# Side-chain preferences of a minibinder against a HAMP domain-containing protein

The target is a HAMP domain-containing protein from a Myxococcales bacterium.

Target sequence, possibly a single domain: MIISLDVAQRIRVELTRLKRLRDGVLDAARAGDPSRTLTRAEELGCALDNTLGLVDAVLEAVEEDQPSGLEPQPALPRAPRARPTALRSKRGS

Starting minibinder sequence: MSKKAALIDALRDGKNIIRAIIRIFRAAFRRARRRPRGGTRDDRDDREKIILRIIVLLIAAWSPFRRLLEIVLEDIIDDAKDRKKKR

The two are predicted to dock like this:
């Protein structure tokens, strides 16, 4: 079973980006800037989710033991269900 | 029953753990955005502390997973190169 070299190399690129994003989160935290820390952490979470999508494709290919010429796509609509939440923010404290 | 099979299983388990932490992080973030007026400053500080704790957990869990992933990727890349040579 052969997994595309391109997919593996793309994951390695994402790992480099994740290191930079992690360092950005830590730098913001050390600077005592919780707003920036949360913003950087959201960016990190999105990048992690993308990377795990590629990992899913690798694991699926290994389990199926069938080579594919197609690059895996994160076509999963499991992105956070952007329910237009009924604004029930009635909690006054 | 090779070391390779054990590495794949460990990678699968690690992926599931990281994804669960991301889901917890997103839920906490979503709650914070849905309640922009939490009344007092203490309520806002509490939400931020919870989210920061989840971030620390995520970073801590990621490091060993990344190392495992790099091992698996190197093996995949090496197999691809061997198959090109093996013609």
């Amino acid at each position: 079973m052969i997994i595309s070299l391109d997919v593996a190399q793309r994951i390695r690129v994402e790992l480099t980006r994740l290191k930079r994003l992690r360092d950005g989160v830590l730098d913001a935290a050390r600077a005592g800037d919780p707003s920036r820390t949360l913003t950087r952490a959201e960016e990190l979470g999105c990048a992690l989710d993308n990377t795990l999508g590629l990992v899913d494709a690798v694991l699926e290919a290994v389990e199926e033991d069938q080579p594919s010429g197609l690059e895996p796509q994160p076509a999963l609509p499991r992105a956070p269900r952007a329910r237009p939440t009924a604004l029930r923010s009635k909690r006054g404290s | 029953m090779s070391k390779k099979a054990a590495l794949i299983d460990a990678l699968r388990d690690g992926k599931n753990i990281i994804r669960a932490i991301i889901r917890i992080f997103r839920a906490a973030f979503r709650r914070a955005r849905r309640r922009p007026r939490g009344g007092t400053r203490d309520d806002r500080d509490d939400r931020e502390k919870i989210i920061l704790r989840i971030i620390v957990l995520l970073i801590a869990a990621w490091s060993p997973f990344r190392r495992l992933l790099e091992i698996v990727l190197e093996d995949i890349i090496d197999d691809a190169k061997d198959r090109k040579k093996k013609r």

None of these binders has been made or tested, so all structures and effects on binding are predictions.

## The surface around target Leu38

The first variant, R12Y+F25L+F29Y+I51F, is predicted to be very harmful relative to the starting design, which remains the running best. Originally, binder Arg12 forms a salt bridge with target Glu63, while binder Phe25, Phe29 and Ile51 together cover target Leu38, Ala41 and Glu42. The mutant cannot be placed reliably on the target, so no new contacts explain the loss.

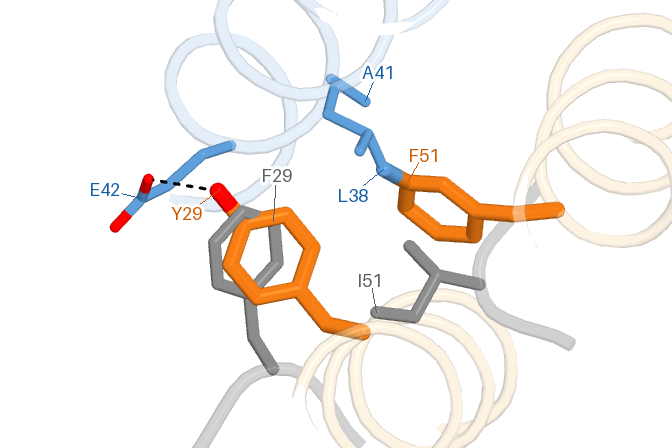
F29Y and I51F beside target Leu38, Ala41 and Glu42, with old side chains in gray, new ones in orange and target residues in blue. In every panel, a dashed line is a polar contact in that particular model; only those that persist from model to model count as bonds in the text.

R34A+R35A leaves predicted affinity about the same and is not kept. Neither binder position holds a steady target contact as arginine or alanine, which may explain why the charges are dispensable. Elsewhere, binder Ala80 meets target Leu5 without evident benefit.

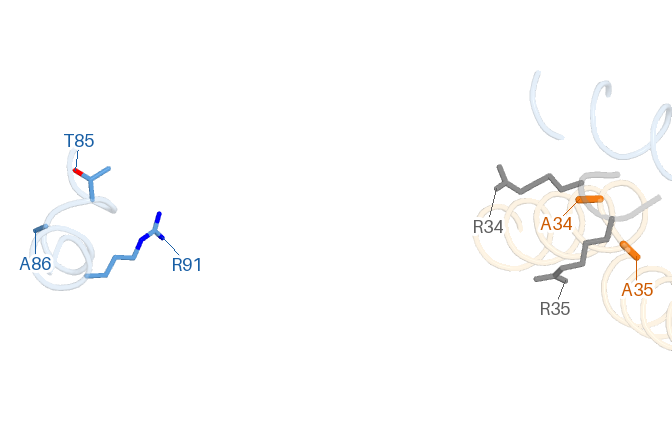
R34A and R35A, shown with target Thr85, Ala86 and Arg91.

## The central patch and its flanks

With W62V+R66M, the modelled interaction gets stronger, and this variant becomes the running best. On the binder's second helix, Trp62 spans target Leu15, Leu18 and Leu48, whereas valine retains only Leu48. One turn along, binder Arg66 touches just target Leu15, but methionine reaches Leu15, Leu18, Lys19 and Arg22. A flexible, uncharged chain plausibly suits these leucines and the aliphatic stems of the basic residues, using room the tryptophan vacates. Neither mutation is tested alone, so the gain belongs to the pair.

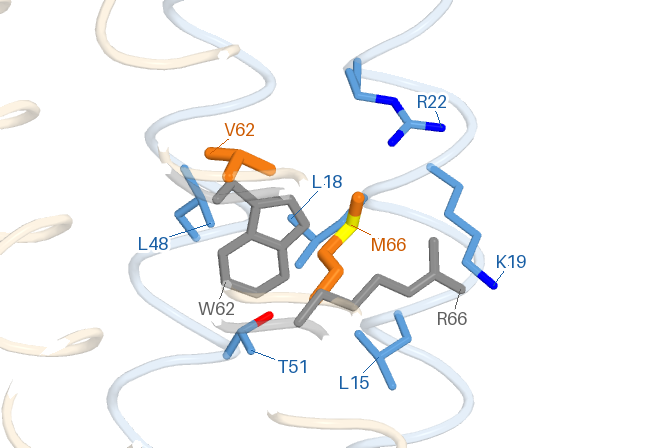
W62V and R66M among target Leu15, Leu18, Lys19, Arg22 and Leu48.

R26N+I55M is expected to hurt and is set aside. Binder Arg26, on the first helix, forms a salt bridge with target Asp49 and a hydrogen bond to the backbone of target Gly45; the shorter, neutral asparagine keeps neither. Methionine at binder position 55 trades target Leu38 for Val25 while retaining Thr37 and Ala41. The missing polar contacts are a likely cause, although the repacking may contribute.

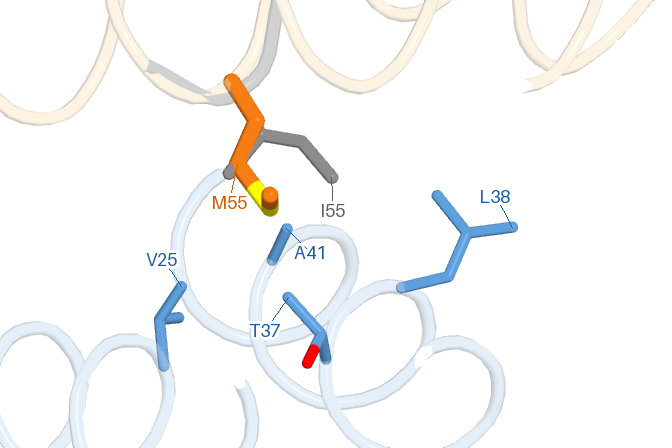
I55M near target Val25, Thr37, Leu38 and Ala41.

F29Y+A80S is predicted to be harmless but offers no advance, and the running best stands. Binder Phe29 rests against target Leu38, a contact that tyrosine does not sustain, while binder Ser80 meets target Leu5 as alanine does. This suggests that ring packing at position 29 contributes little.

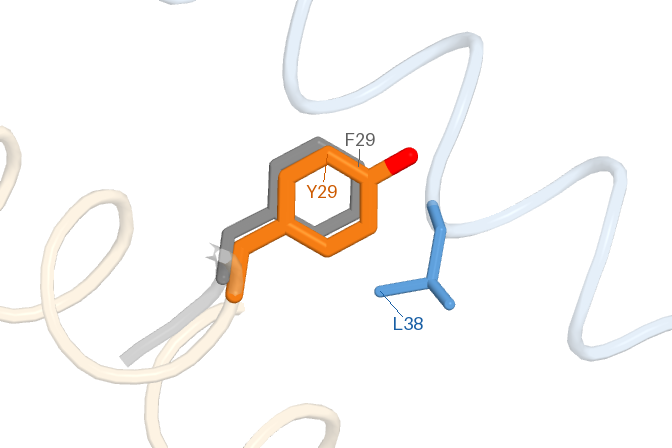
F29Y shown with target Leu38.

Predicted affinity is essentially unchanged by I59L+F65L, which is not carried forward. Binder Ile59 touches target Arg22, Val25 and Leu26, but leucine keeps only Arg22. At binder position 65, leucine exchanges the ring's contact with target Leu52 for Leu48 and Thr51. Both sites stay hydrophobic, and the gains and losses here and elsewhere appear to balance.

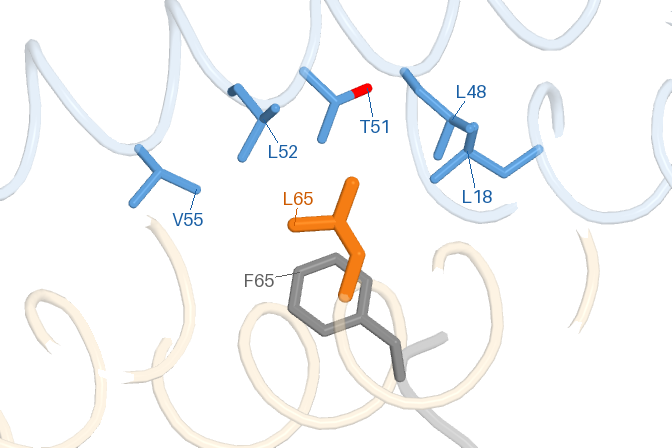
F65L among target Leu18, Leu48, Thr51, Leu52 and Val55.

## The inner faces of the binder helices

F65N+L69I+L73W+I76M brings a large predicted loss and is discarded. In the running best, these binder positions form a hydrophobic stripe, with Phe65 on target Leu52, Leu69 on target Leu15, Leu73 on target Ala8, Ile11 and Arg12, and Ile76 on target Ile3. The variant yields no dependable bound structure. A polar amide facing leucine or an oversized tryptophan could be responsible, but both ideas are conjecture.

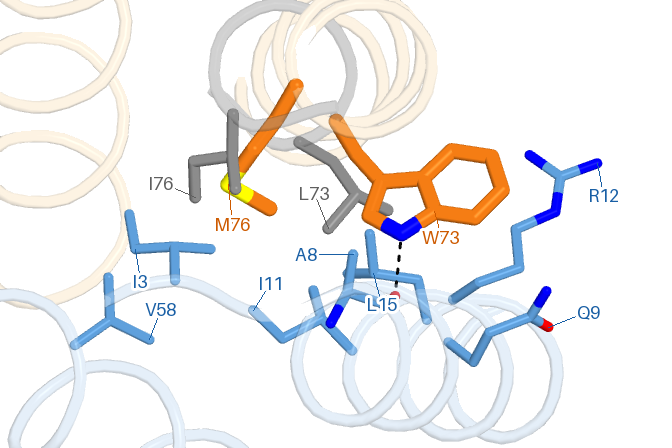
L73W and I76M with target Ile3, Ala8, Ile11 and Arg12.

The modelled interaction gets much weaker with I18E+F25V+V62M+E70V, so none of these mutations is kept. Beforehand, binder Ile18 lies against target Leu48 and Leu52, binder Val62 shares Leu48, and binder Phe25 covers target Ala41 and Glu42. Binder Glu70 pairs with target Lys19. The new arrangement is uncertain, but placing a carboxylate among leucines while removing one from a salt bridge is probably costly.

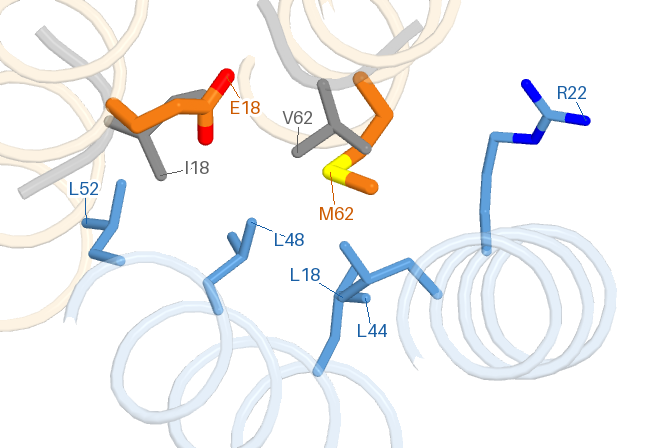
I18E and V62M with target Leu18, Arg22, Leu44, Leu48 and Leu52.

For I18Y+I22V+R26K+L52F, predicted affinity decreases sharply, leaving the running best in place. Binder Tyr18 keeps target Leu52 but loses Leu48, and binder Phe52 gives up leucine's contact with target Thr37. Binder Val22 still reaches target Leu48, while binder Lys26 preserves the bridge to target Asp49 without arginine's backbone hydrogen bond. The binder's unmutated Phe25 also comes away from target Ala41 and Glu42, suggesting that the added rings may disturb how the helices sit.

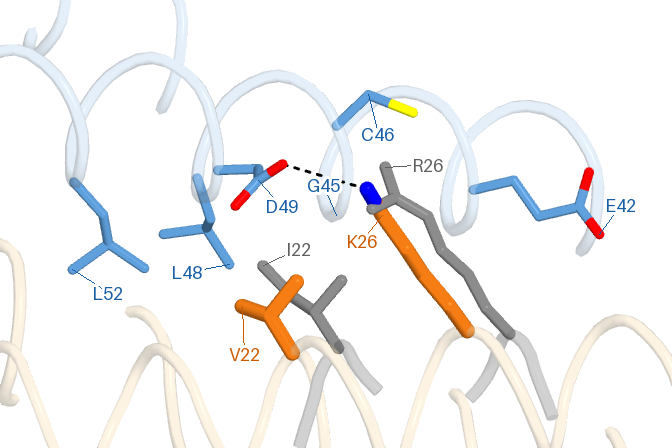
I22V and R26K near target Gly45, Leu48 and Asp49.

I8M+L73M is neutral in the predictions and is not adopted. Binder Met8 adds target Leu59 to isoleucine's contact with target Val62, and binder Met73 keeps target Ala8 and Ile11 while exchanging Arg12 for Val58. Methionine seems to suit both hydrophobic sites, though any benefit may be offset by losses elsewhere, including the hydrogen bond from binder Arg26 to target Gly45.

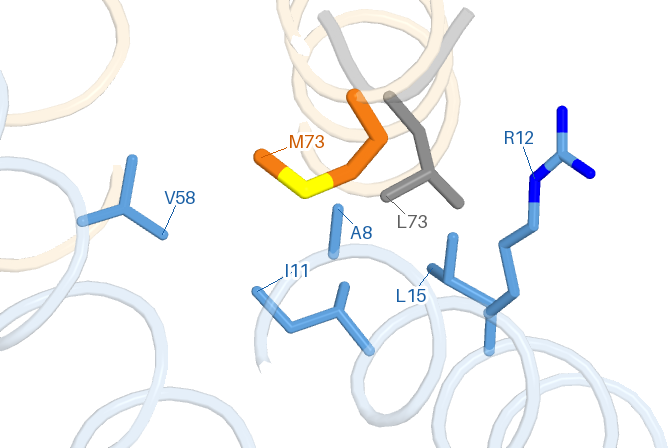
L73M among target Ala8, Ile11, Arg12 and Val58.

L11K+E70L is expected to hurt greatly and is dropped. It puts a charge where binder Leu11 touches target Val55, and a hydrocarbon where binder Glu70 pairs with target Lys19. Either mismatch could explain the loss, but there is no trustworthy model of the complex to distinguish them.

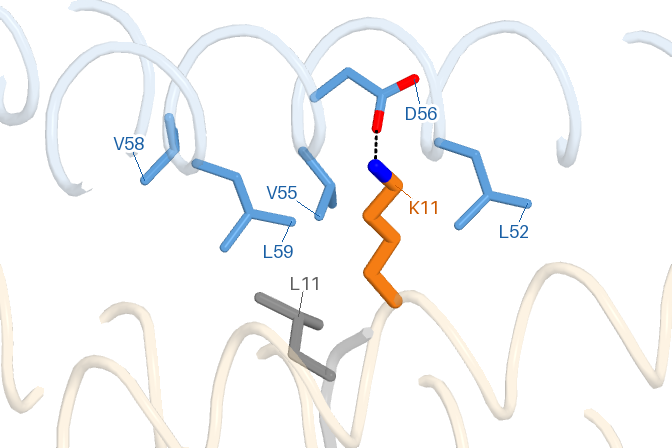
L11K with target Leu52, Val55, Asp56 and Leu59.

## The two ends of the interface

V72F+L73I gives a predicted gain, and both mutations join the running best. Binder Val72 has no steady partner, whereas phenylalanine extends to target Val58. Binder Ile73 holds target Ile11 and Arg12 but releases Ala8, and binder Glu74 gains a salt bridge to target Arg12. The ring plausibly fills unused hydrophobic space, outweighing some contacts lost along the first helix, although its effect cannot be separated from that of L73I.

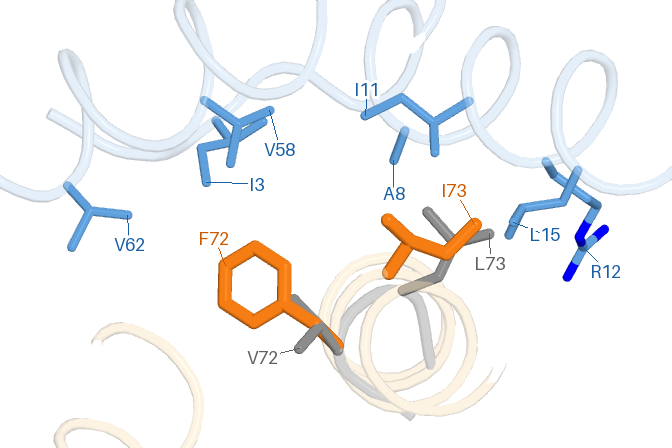
V72F and L73I among target Ile3, Ala8, Ile11, Arg12 and Val58.

I22V+F29A+S63Y+E74V makes little difference to the modelled interaction and is not retained. Binder Val22 touches target Gly45 as well as Leu48, while binder Ala29 only grazes target Leu38 and Glu42. Binder Tyr63 leans on target Arg22 in place of serine's hydrogen bond, and binder Val74 cannot form the bridge to target Arg12. The lost interactions appear replaceable, perhaps because the first helix regains contact with target Val55 and Leu59.

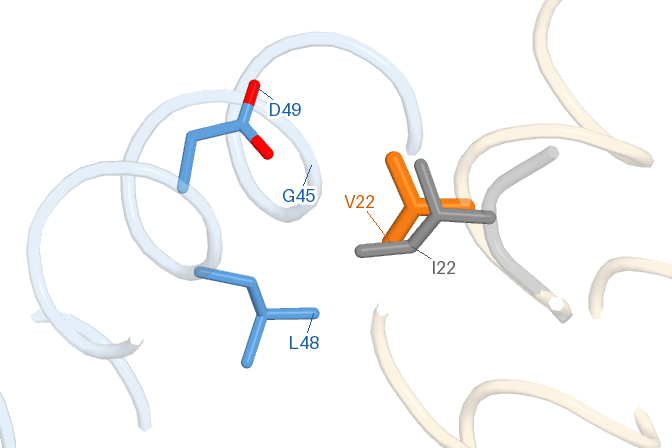
I22V beside target Gly45, Leu48 and Asp49.

R12L+F25E is predicted to be harmful, and the running best is unchanged. Binder Leu12 settles against target Leu59, which arginine only brushes. Binder Glu25, however, makes only glancing contact with target Ala41, Glu42 and Gly45, where phenylalanine rests on the first two. Removing a broad hydrophobic face and placing a negative charge near target Glu42 is the likelier source of the loss.

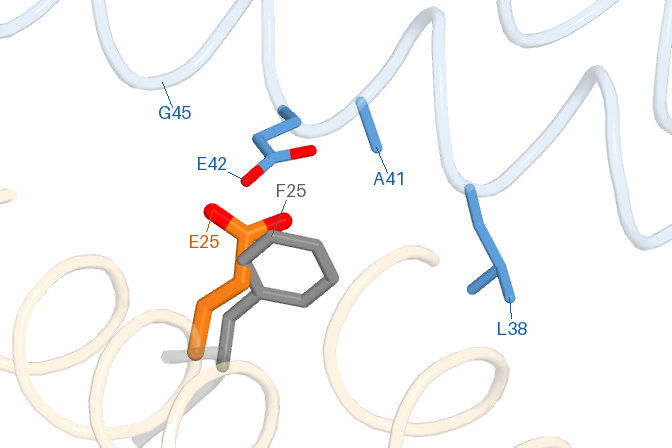
F25E near target Leu38, Ala41, Glu42 and Gly45.

Predicted affinity decreases with I51Y+I76F, which is also left behind. Binder Tyr51 keeps isoleucine's contact with target Leu38, while binder Phe76 retains target Ala8 and shifts from Ile3 to Ser4 and Leu5. Nearby, binder Glu48 loses target Pro34 and binder Ile73 loses target Arg12. The larger rings may push their neighbours away from the target.

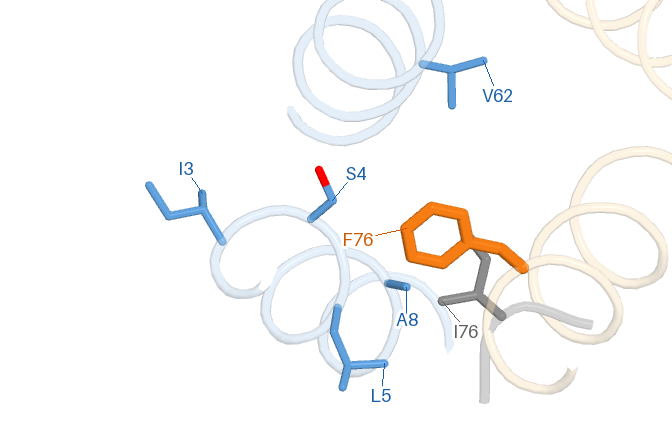
I76F with target Ile3, Ser4, Leu5 and Ala8.

## Hydrophobic contacts and their charged borders

R12M+L69Q weakens the modelled interaction severely and is rejected. Binder Arg12 has only a marginal contact with target Leu59, but binder Leu69 sits among target Ile11, Leu15 and Val55. No reliable bound arrangement emerges for the variant. Burying glutamine's amide in that hydrophobic cluster is a reasonable explanation, although a contribution from R12M cannot be excluded.

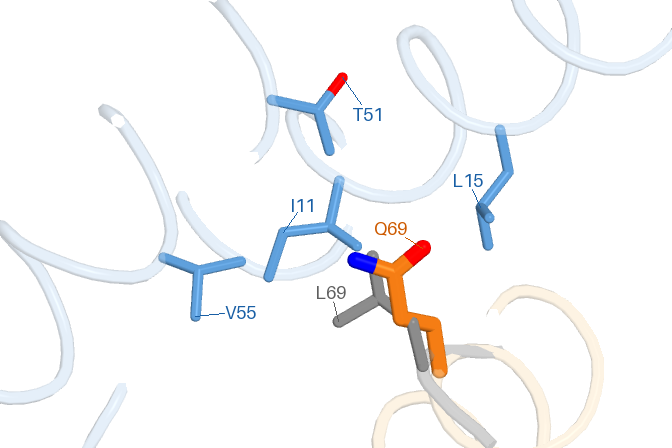
L69Q with target Ile11, Leu15, Thr51 and Val55.

R26G+L52Y+I59F+E70D produces a large predicted loss, so the running best again stands. Binder Gly26 loses the bridge to target Asp49 and may destabilize its helix, while binder Tyr52 loses target Thr37. Binder Phe59 meets target Leu26 instead of Arg22 and Val25. The shorter binder Asp70 still touches target Leu15 but no longer pairs with Lys19. With binder Phe25 also leaving target Ala41 and Glu42, the damage is probably spread over several sites.

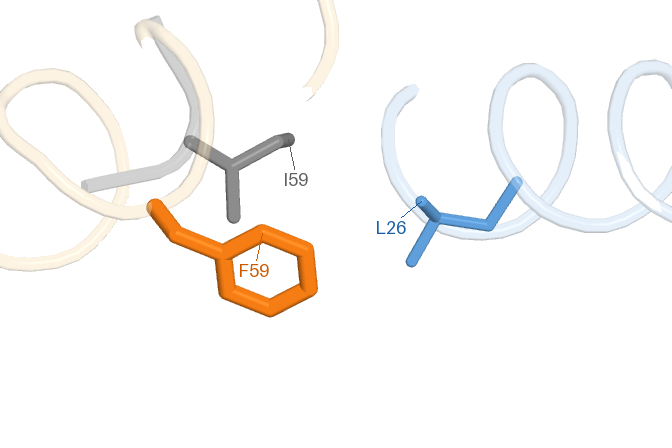
I59F with target Leu26, with the old binder superimposed on the new pose.

With K15A+F29R+I55V+I77H, predicted affinity increases, and all four mutations are kept. Binder Arg29 maintains contact with target Leu38 and adds a salt bridge to target Glu42, which binder Arg26 now also engages. The other mutations shed contacts: binder Ala15 loses the bridge to target Asp56 and scarcely reaches Leu52, binder Val55 keeps only target Ala41, and binder His77 keeps only target Leu5. Meanwhile, binder Ile8 and Leu11 gain target Leu59. Arginine's aliphatic stem and charged tip plausibly suit the adjacent leucine and glutamate, but no single mutation can be credited.

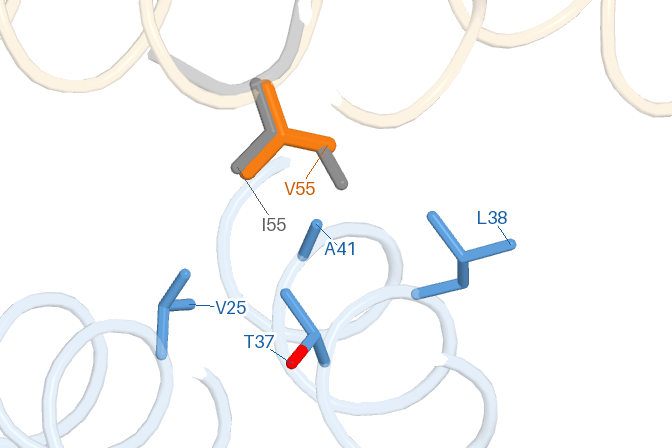
I55V near target Val25, Thr37, Leu38 and Ala41.

## What the target favors

The best design overall carries K15A+F29R+I55V+W62V+R66M+V72F+L73I+I77H. It shows a large predicted gain over the starting design, and its interface is modelled with confidence.

Its sequence is: MSKKAALIDALRDGANIIRAIIRIFRAARRRARRRPRGGTRDDRDDREKIILRIVVLLIAAVSPFMRLLEIFIEDIHDDAKDRKKKR

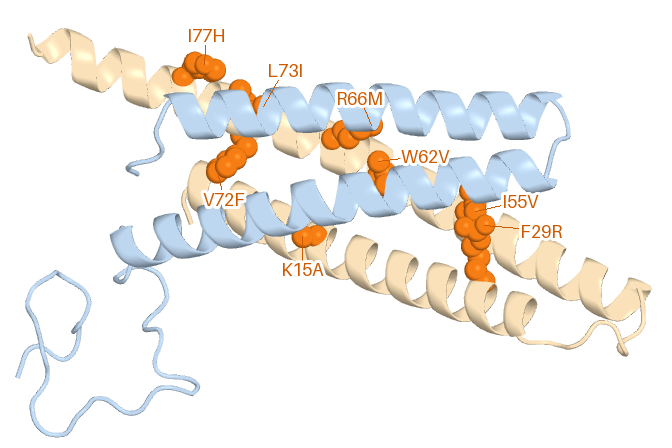
The whole final complex, with the target in pale blue, the binder in pale orange and side chains that differ from the start as orange spheres.

The predictions favor a continuous hydrophobic face across both binder helices. On the first, Ile18 and Ile22 cover the region of target Leu48 and Leu52, Ile8 and Leu11 meet target Leu59, and Phe25 lies over target Ala41 and Glu42. On the second, the compact Val62 and flexible Met66 together cover target Leu48, Leu15 and Leu18. Binder Leu69, Phe72, Ile73 and Ile76 extend that face over target Ile3, Ala8, Ile11 and Val58.

Along the borders, the predictions favor complementary charges on long side chains. Arginines at binder positions 26 and 29 face the acidic patch of target Glu42 and Asp49, those at 12 and 19 pair with target Glu63 and Asp56, and binder Glu70 pairs with target Lys19. Not every salt bridge appears necessary, since the best design lacks those once made by binder Lys15 and Glu74.

Because the mutations come in groups, the cautions are inferences. The predictions disfavor polar or charged residues at binder positions 11, 18, 65 and 69, and every variant that replaces binder Phe25, Arg26 or Glu70 fares worse. Aromatic rings at the already packed binder positions 18, 51, 52, 59, 73 and 76 likewise appear only in losing variants. Extra bulk is favored where it reaches hydrophobic surface that a smaller side chain misses, as at binder position 72.